# Mutating a nanobody against a Campylobacter flavin reductase

The surface this nanobody covers combines a partly hydrophobic helix, neighboring strands, and loops carrying aromatic and acidic side chains. It belongs to a flavin reductase family protein from an unclassified Campylobacter. All structures and binding effects here come from computation, not measurement.

Target sequence, possibly a single domain: MIREVELAKAYRMVNTGPTCLISAKFDGIENAMSASWVCALDYDKISVVVDSGAFTRSLIEKSGYFAVSIPCVKQANLVMKLGFVSRHQNATKMQDVRLFYQEGFDAPLVSDCIAWLVCKVLTNKQNQSEFDLFIGKIVGAWADVRAFEDGRWKFDECKEELRSLHYVAGGEFYTLGKRINVKI

Starting nanobody: QVQLAESGGGLVQAGGSLRLSCAASGRTSDLEVMGWFRQAPGKERDFVAGISWSGSFIYYADSVKGRFTITRDNYKNTLYLQMDSLKPEDTAVYYCKGVLGFIGRPRGYDVWGQGTLVTVSS

Numbering runs sequentially along each chain, without an antibody numbering scheme. Mutations are always in the nanobody, and each mutant is compared with the working design, the best one so far.

## V33N+F102L+I103M

Versus the starting nanobody, V33N+F102L+I103M is predicted to bind better. In CDR1, N33 keeps valine's contact with target F84 and adds target G170. In CDR3, F102 had no steady partner, whereas L102 packs against target S36, W37 and Y167. M103 gives up target S34, keeps M80 and Y167, and reaches V79 and G83.

Fuller packing may explain the gain, although hydrogen bonds from nanobody S54 and Y59 to target G170 and K81 drop out. No single mutation can take the credit, and all three enter the working design.

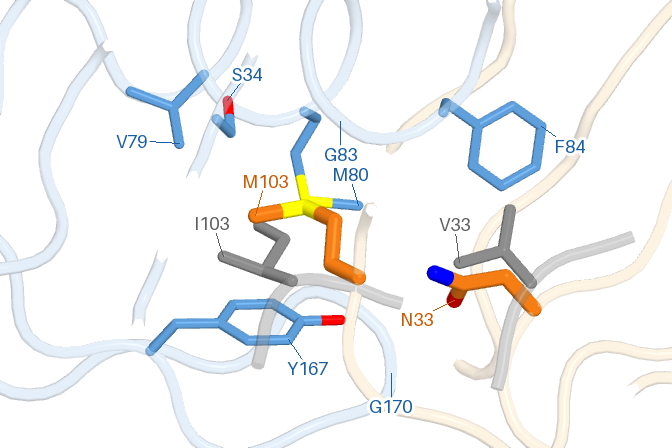
I103M and V33N near target M80, F84, Y167 and G170, with old side chains gray, new ones orange and target residues blue. Here and below, any dashes link polar atoms that lie close in one sampled model; the text counts only contacts that most of the models share.

## E32T

E32T costs predicted affinity. The CDR1 glutamate packs against target A169 and G170 and hydrogen-bonds to the G170 backbone. Threonine keeps only the G170 packing, probably because it is too short to do the rest. E32 stays.

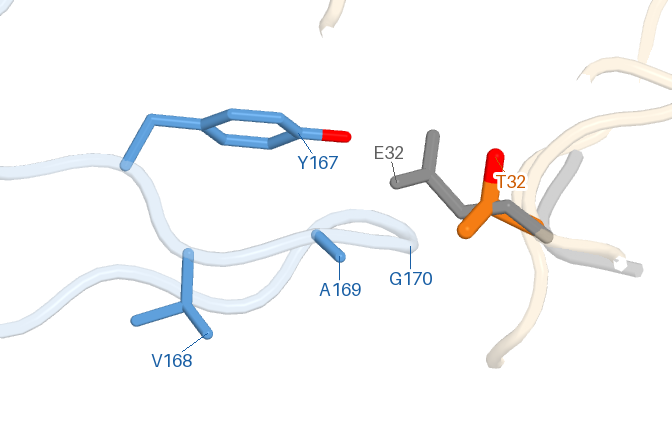
E32T beside target Y167, A169 and G170.

## G50S

The computed call on G50S is strongly unfavorable. G50, in CDR2, only grazes target F84, and with serine there the complex has no reliable modelled arrangement. Glycine may be leaving room that the target's ring needs, and it is retained.

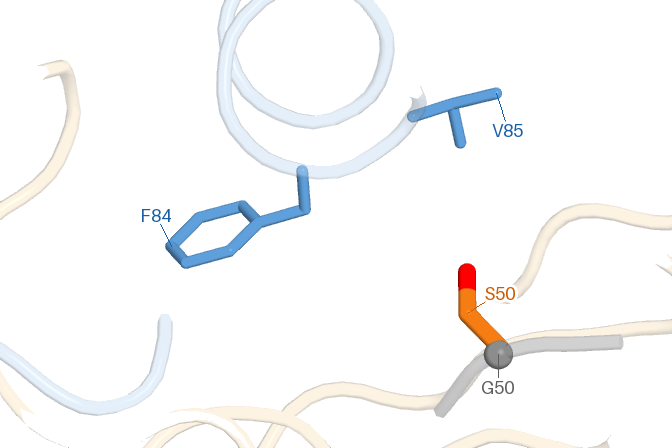
G50S with target F84 and V85.

## L102M

L102M is expected to bind about as well as the working design. Methionine meets the same target residues as leucine, S36, W37 and Y167, so either flexible hydrophobic side chain seems to serve. L102 remains.

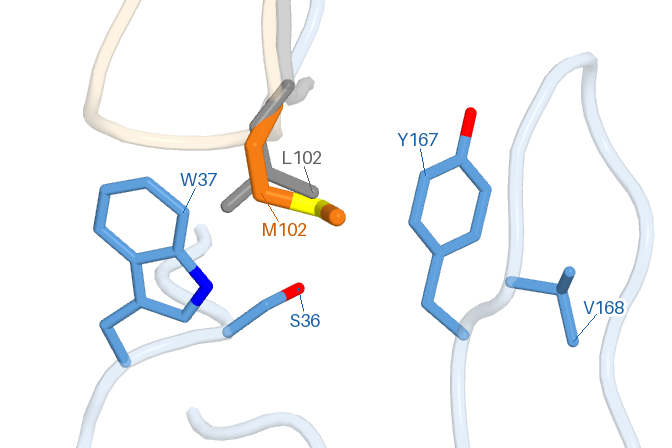
L102M near target S36, W37 and Y167.

## E32R+G50K+S52D

With E32R+G50K+S52D, much of the predicted affinity is lost. The mutant reverses the charge of E32, the partner of target A169 and G170. It also puts charges at G50, beside target F84, and at CDR2's S52, which skims target M80, G170 and G171. No dependable pose emerges. Given G50S, the lysine alone might be enough, but the effects cannot be separated. None is kept.

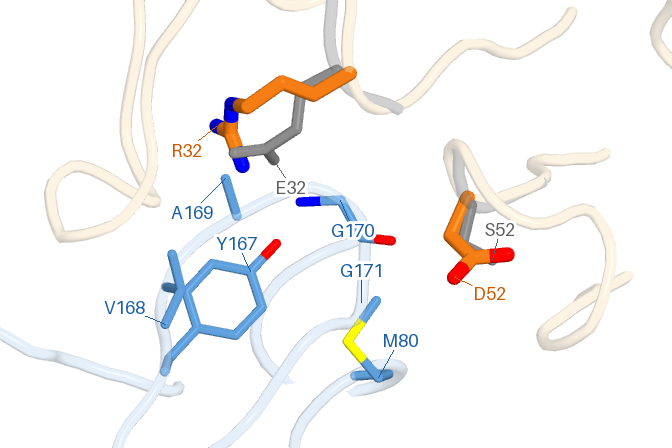
E32R and S52D laid onto the earlier pose, near target M80, Y167 and G170.

## S52H+G104Q+R107P

For S52H+G104Q+R107P, the prediction is strongly unfavorable. S52 has only light contacts, and CDR3's R107 just brushes target W37 and D51, but G104 makes a backbone hydrogen bond with target G83. The mutant cannot be placed with confidence. Removing a glycine and adding a proline could reshape CDR3, or histidine could crowd CDR2. The set is dropped.

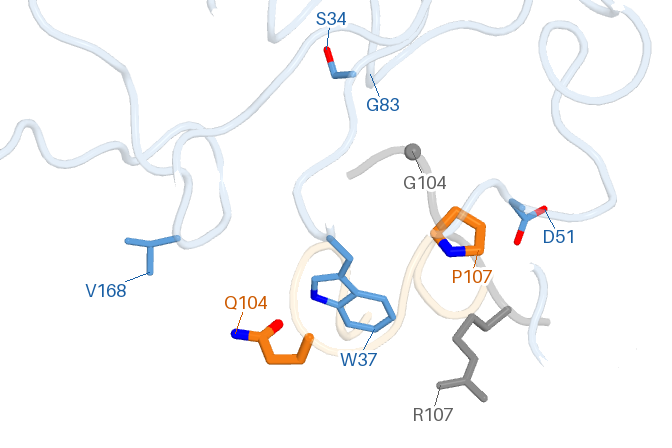
G104Q and R107P laid onto the earlier pose, near target W37, D51 and G83.

## N33S+S52R+M103Y

Against the working design, N33S+S52R+M103Y binds far worse in the model. It shortens N33, which rests on target F84 and G170, enlarges S52, and puts a rigid ring where M103 fits against target V79, M80, G83 and Y167. Crowding is plausible, but without a trustworthy pose the cause stays open. All three are discarded.

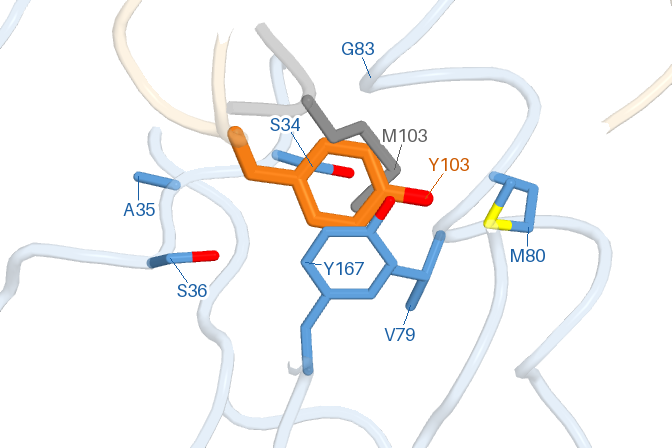
M103Y among target V79, M80, G83 and Y167.

## Y59N

Y59N brings a large loss of predicted affinity. This CDR2 tyrosine lies against target K81 and V85 and hydrogen-bonds to target N90. Asparagine leaves no convincing pose, presumably because it lacks both the ring's surface and its reach. Y59 stays.

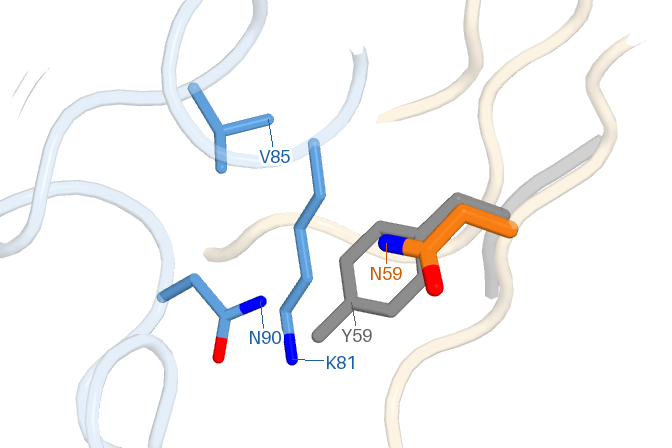
Y59N with target K81, V85 and N90.

## M103N

The computed verdict on M103N is strongly favorable. Residue 103 leaves target V79, M80, G83 and Y167 and packs against target W37 instead. Nanobody N33 gains a hydrogen bond to the target G171 backbone, and nanobody F57 and L100 now contact target F84. Meanwhile nanobody F47 loses F84, and L102 loses target S36 and W37.

A polar residue suits that largely hydrophobic patch poorly, so the likely explanation is that asparagine lets CDR3 settle into a different, better arrangement. A well-packed residue can still be worth changing. M103N joins the working design.

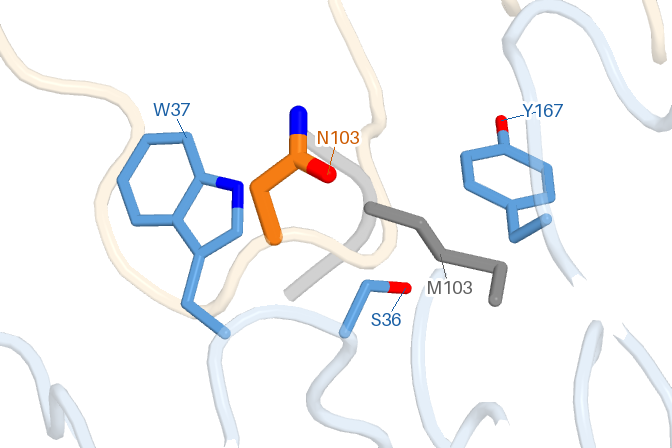
M103N near target S36, W37 and Y167, with the old binder laid onto the new pose.

## G101T

Relative to the updated working design, G101T is predicted to bind better. The CDR3 glycine grazes target G83, and threonine adds only a faint contact with target Y167. However, nanobody N103 gains a backbone hydrogen bond with target S36. Threonine restricts the backbone more than glycine does, so it may steady the loop for that pairing. G101T is carried forward.

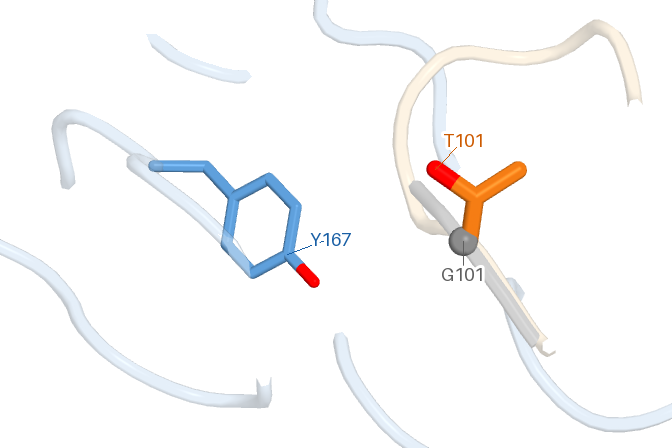
G101T beside target Y167.

## G50A

G50A gives up some modelled affinity. The new methyl group packs against target F84, as nanobody L102 now does too, but E32 loses its hydrogen bond to target Y167 and its packing on A169 and G170. Even this small addition seems to shift the nanobody, which fits the crowding suspected with serine. G50 stays.

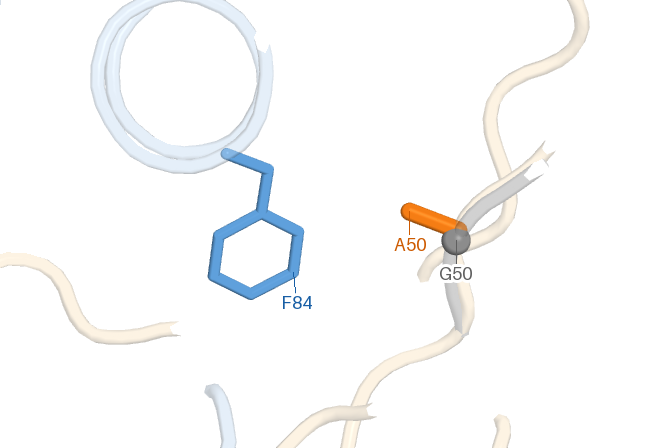
G50A next to target F84.

## F57Y

The prediction for F57Y is neutral. This CDR2 ring keeps its packing on target N77, M80 and F84, and trades packing on target K81 for a hydrogen bond to that residue's backbone. Nanobody Y59 loses its own hydrogen bond to K81, so the changes may cancel. F57 is retained.

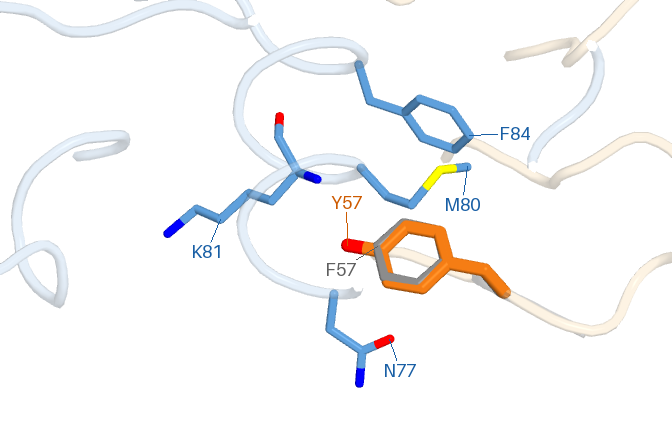
F57Y against target N77, M80, K81 and F84.

## N33A+N103M+R105K

Compared with the working design, N33A+N103M+R105K is expected to bind far worse. A33 still touches target F84 but loses G170 and the hydrogen bonds to target Y167 and G171. M103 keeps the backbone bond with target S36 but leaves W37 for S34, V79, M80 and Y167. In CDR3, K105 preserves arginine's packing on target W37, V49 and D51 and its salt bridge to D132.

Nanobody S54 gains hydrogen bonds to target G170, while F47, Y59 and L100 shed contacts. The lost asparagines are the likelier culprits, particularly given M103N, though nothing is isolated here. None is adopted.

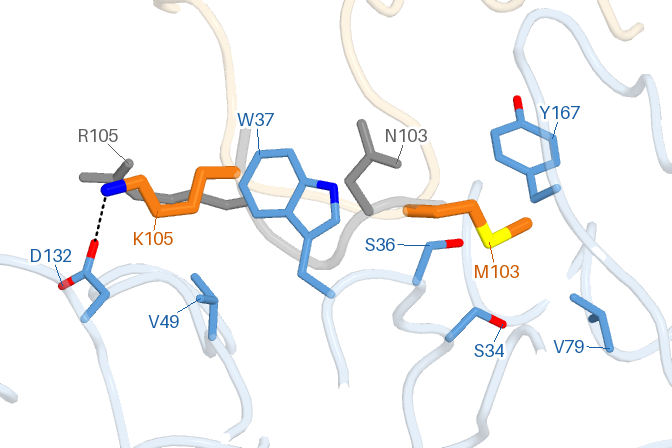
N103M and R105K near target S36, W37, D132 and Y167.

## S54Q

With S54Q, predicted affinity is essentially neither gained nor lost. Serine and glutamine both make only glancing contact with target G170, so this CDR2 side chain probably contributes little. S54 remains.

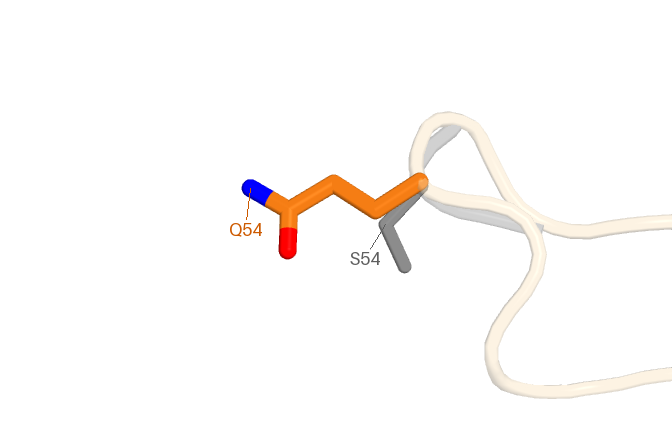
S54Q, with no target residue close enough to be drawn.

## G50E

The computed call on G50E is strongly unfavorable. Where glycine just skirts target F84, glutamate leaves no credible pose. Bulk and charge in a tight hydrophobic spot are the probable reasons, in keeping with the other replacements here. G50 is kept.

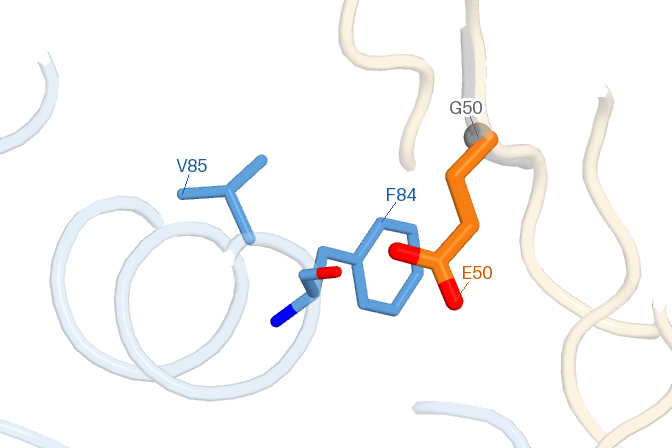
G50E laid onto the earlier pose, near target F84 and V85.

## What this target wants from a binder

The best design carries V33N+G101T+F102L+I103N. It has a confidently modelled interface and is predicted to bind far better than the starting nanobody.

Its sequence: QVQLAESGGGLVQAGGSLRLSCAASGRTSDLENMGWFRQAPGKERDFVAGISWSGSFIYYADSVKGRFTITRDNYKNTLYLQMDSLKPEDTAVYYCKGVLTLNGRPRGYDVWGQGTLVTVSS

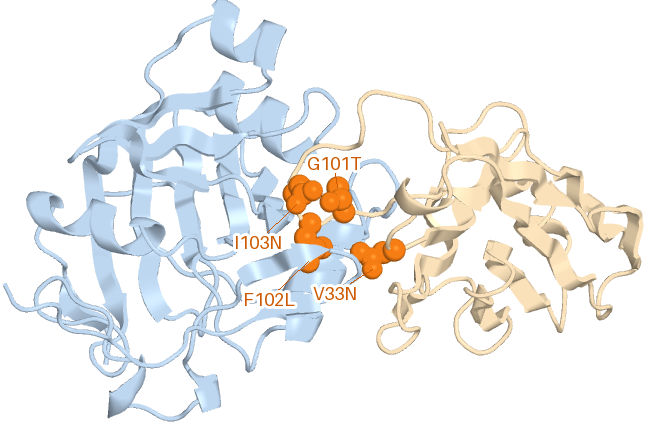
The final complex, target pale blue and binder pale orange, with side chains that differ from the start as orange spheres.

Along target N77 to V85, the predictions favor aromatic and aliphatic cover, supplied by nanobody F47, F57, Y59 and L100. Position 57 accepts phenylalanine or tyrosine, while 59 appears to need its large ring. At target Y167 to G171, they favor hydrogen-bonding side chains with enough reach, as in E32 and N33.

In CDR3, the preferred combination is threonine at 101, a hydrophobic residue at 102 and asparagine at 103. L102 ends up against target V79, M80, G83, Y167 and F173, much of the patch that residue 103 once occupied, while N103 pairs with target S36 and rests on W37. The positive R105 complements target D132, though it was never changed alone.

The predictions argue against any side chain at position 50, shortening E32 or Y59, and returning methionine to 103. Larger residues at 52 and changes at 104 and 107 fared badly only in combinations, so their individual costs remain unknown.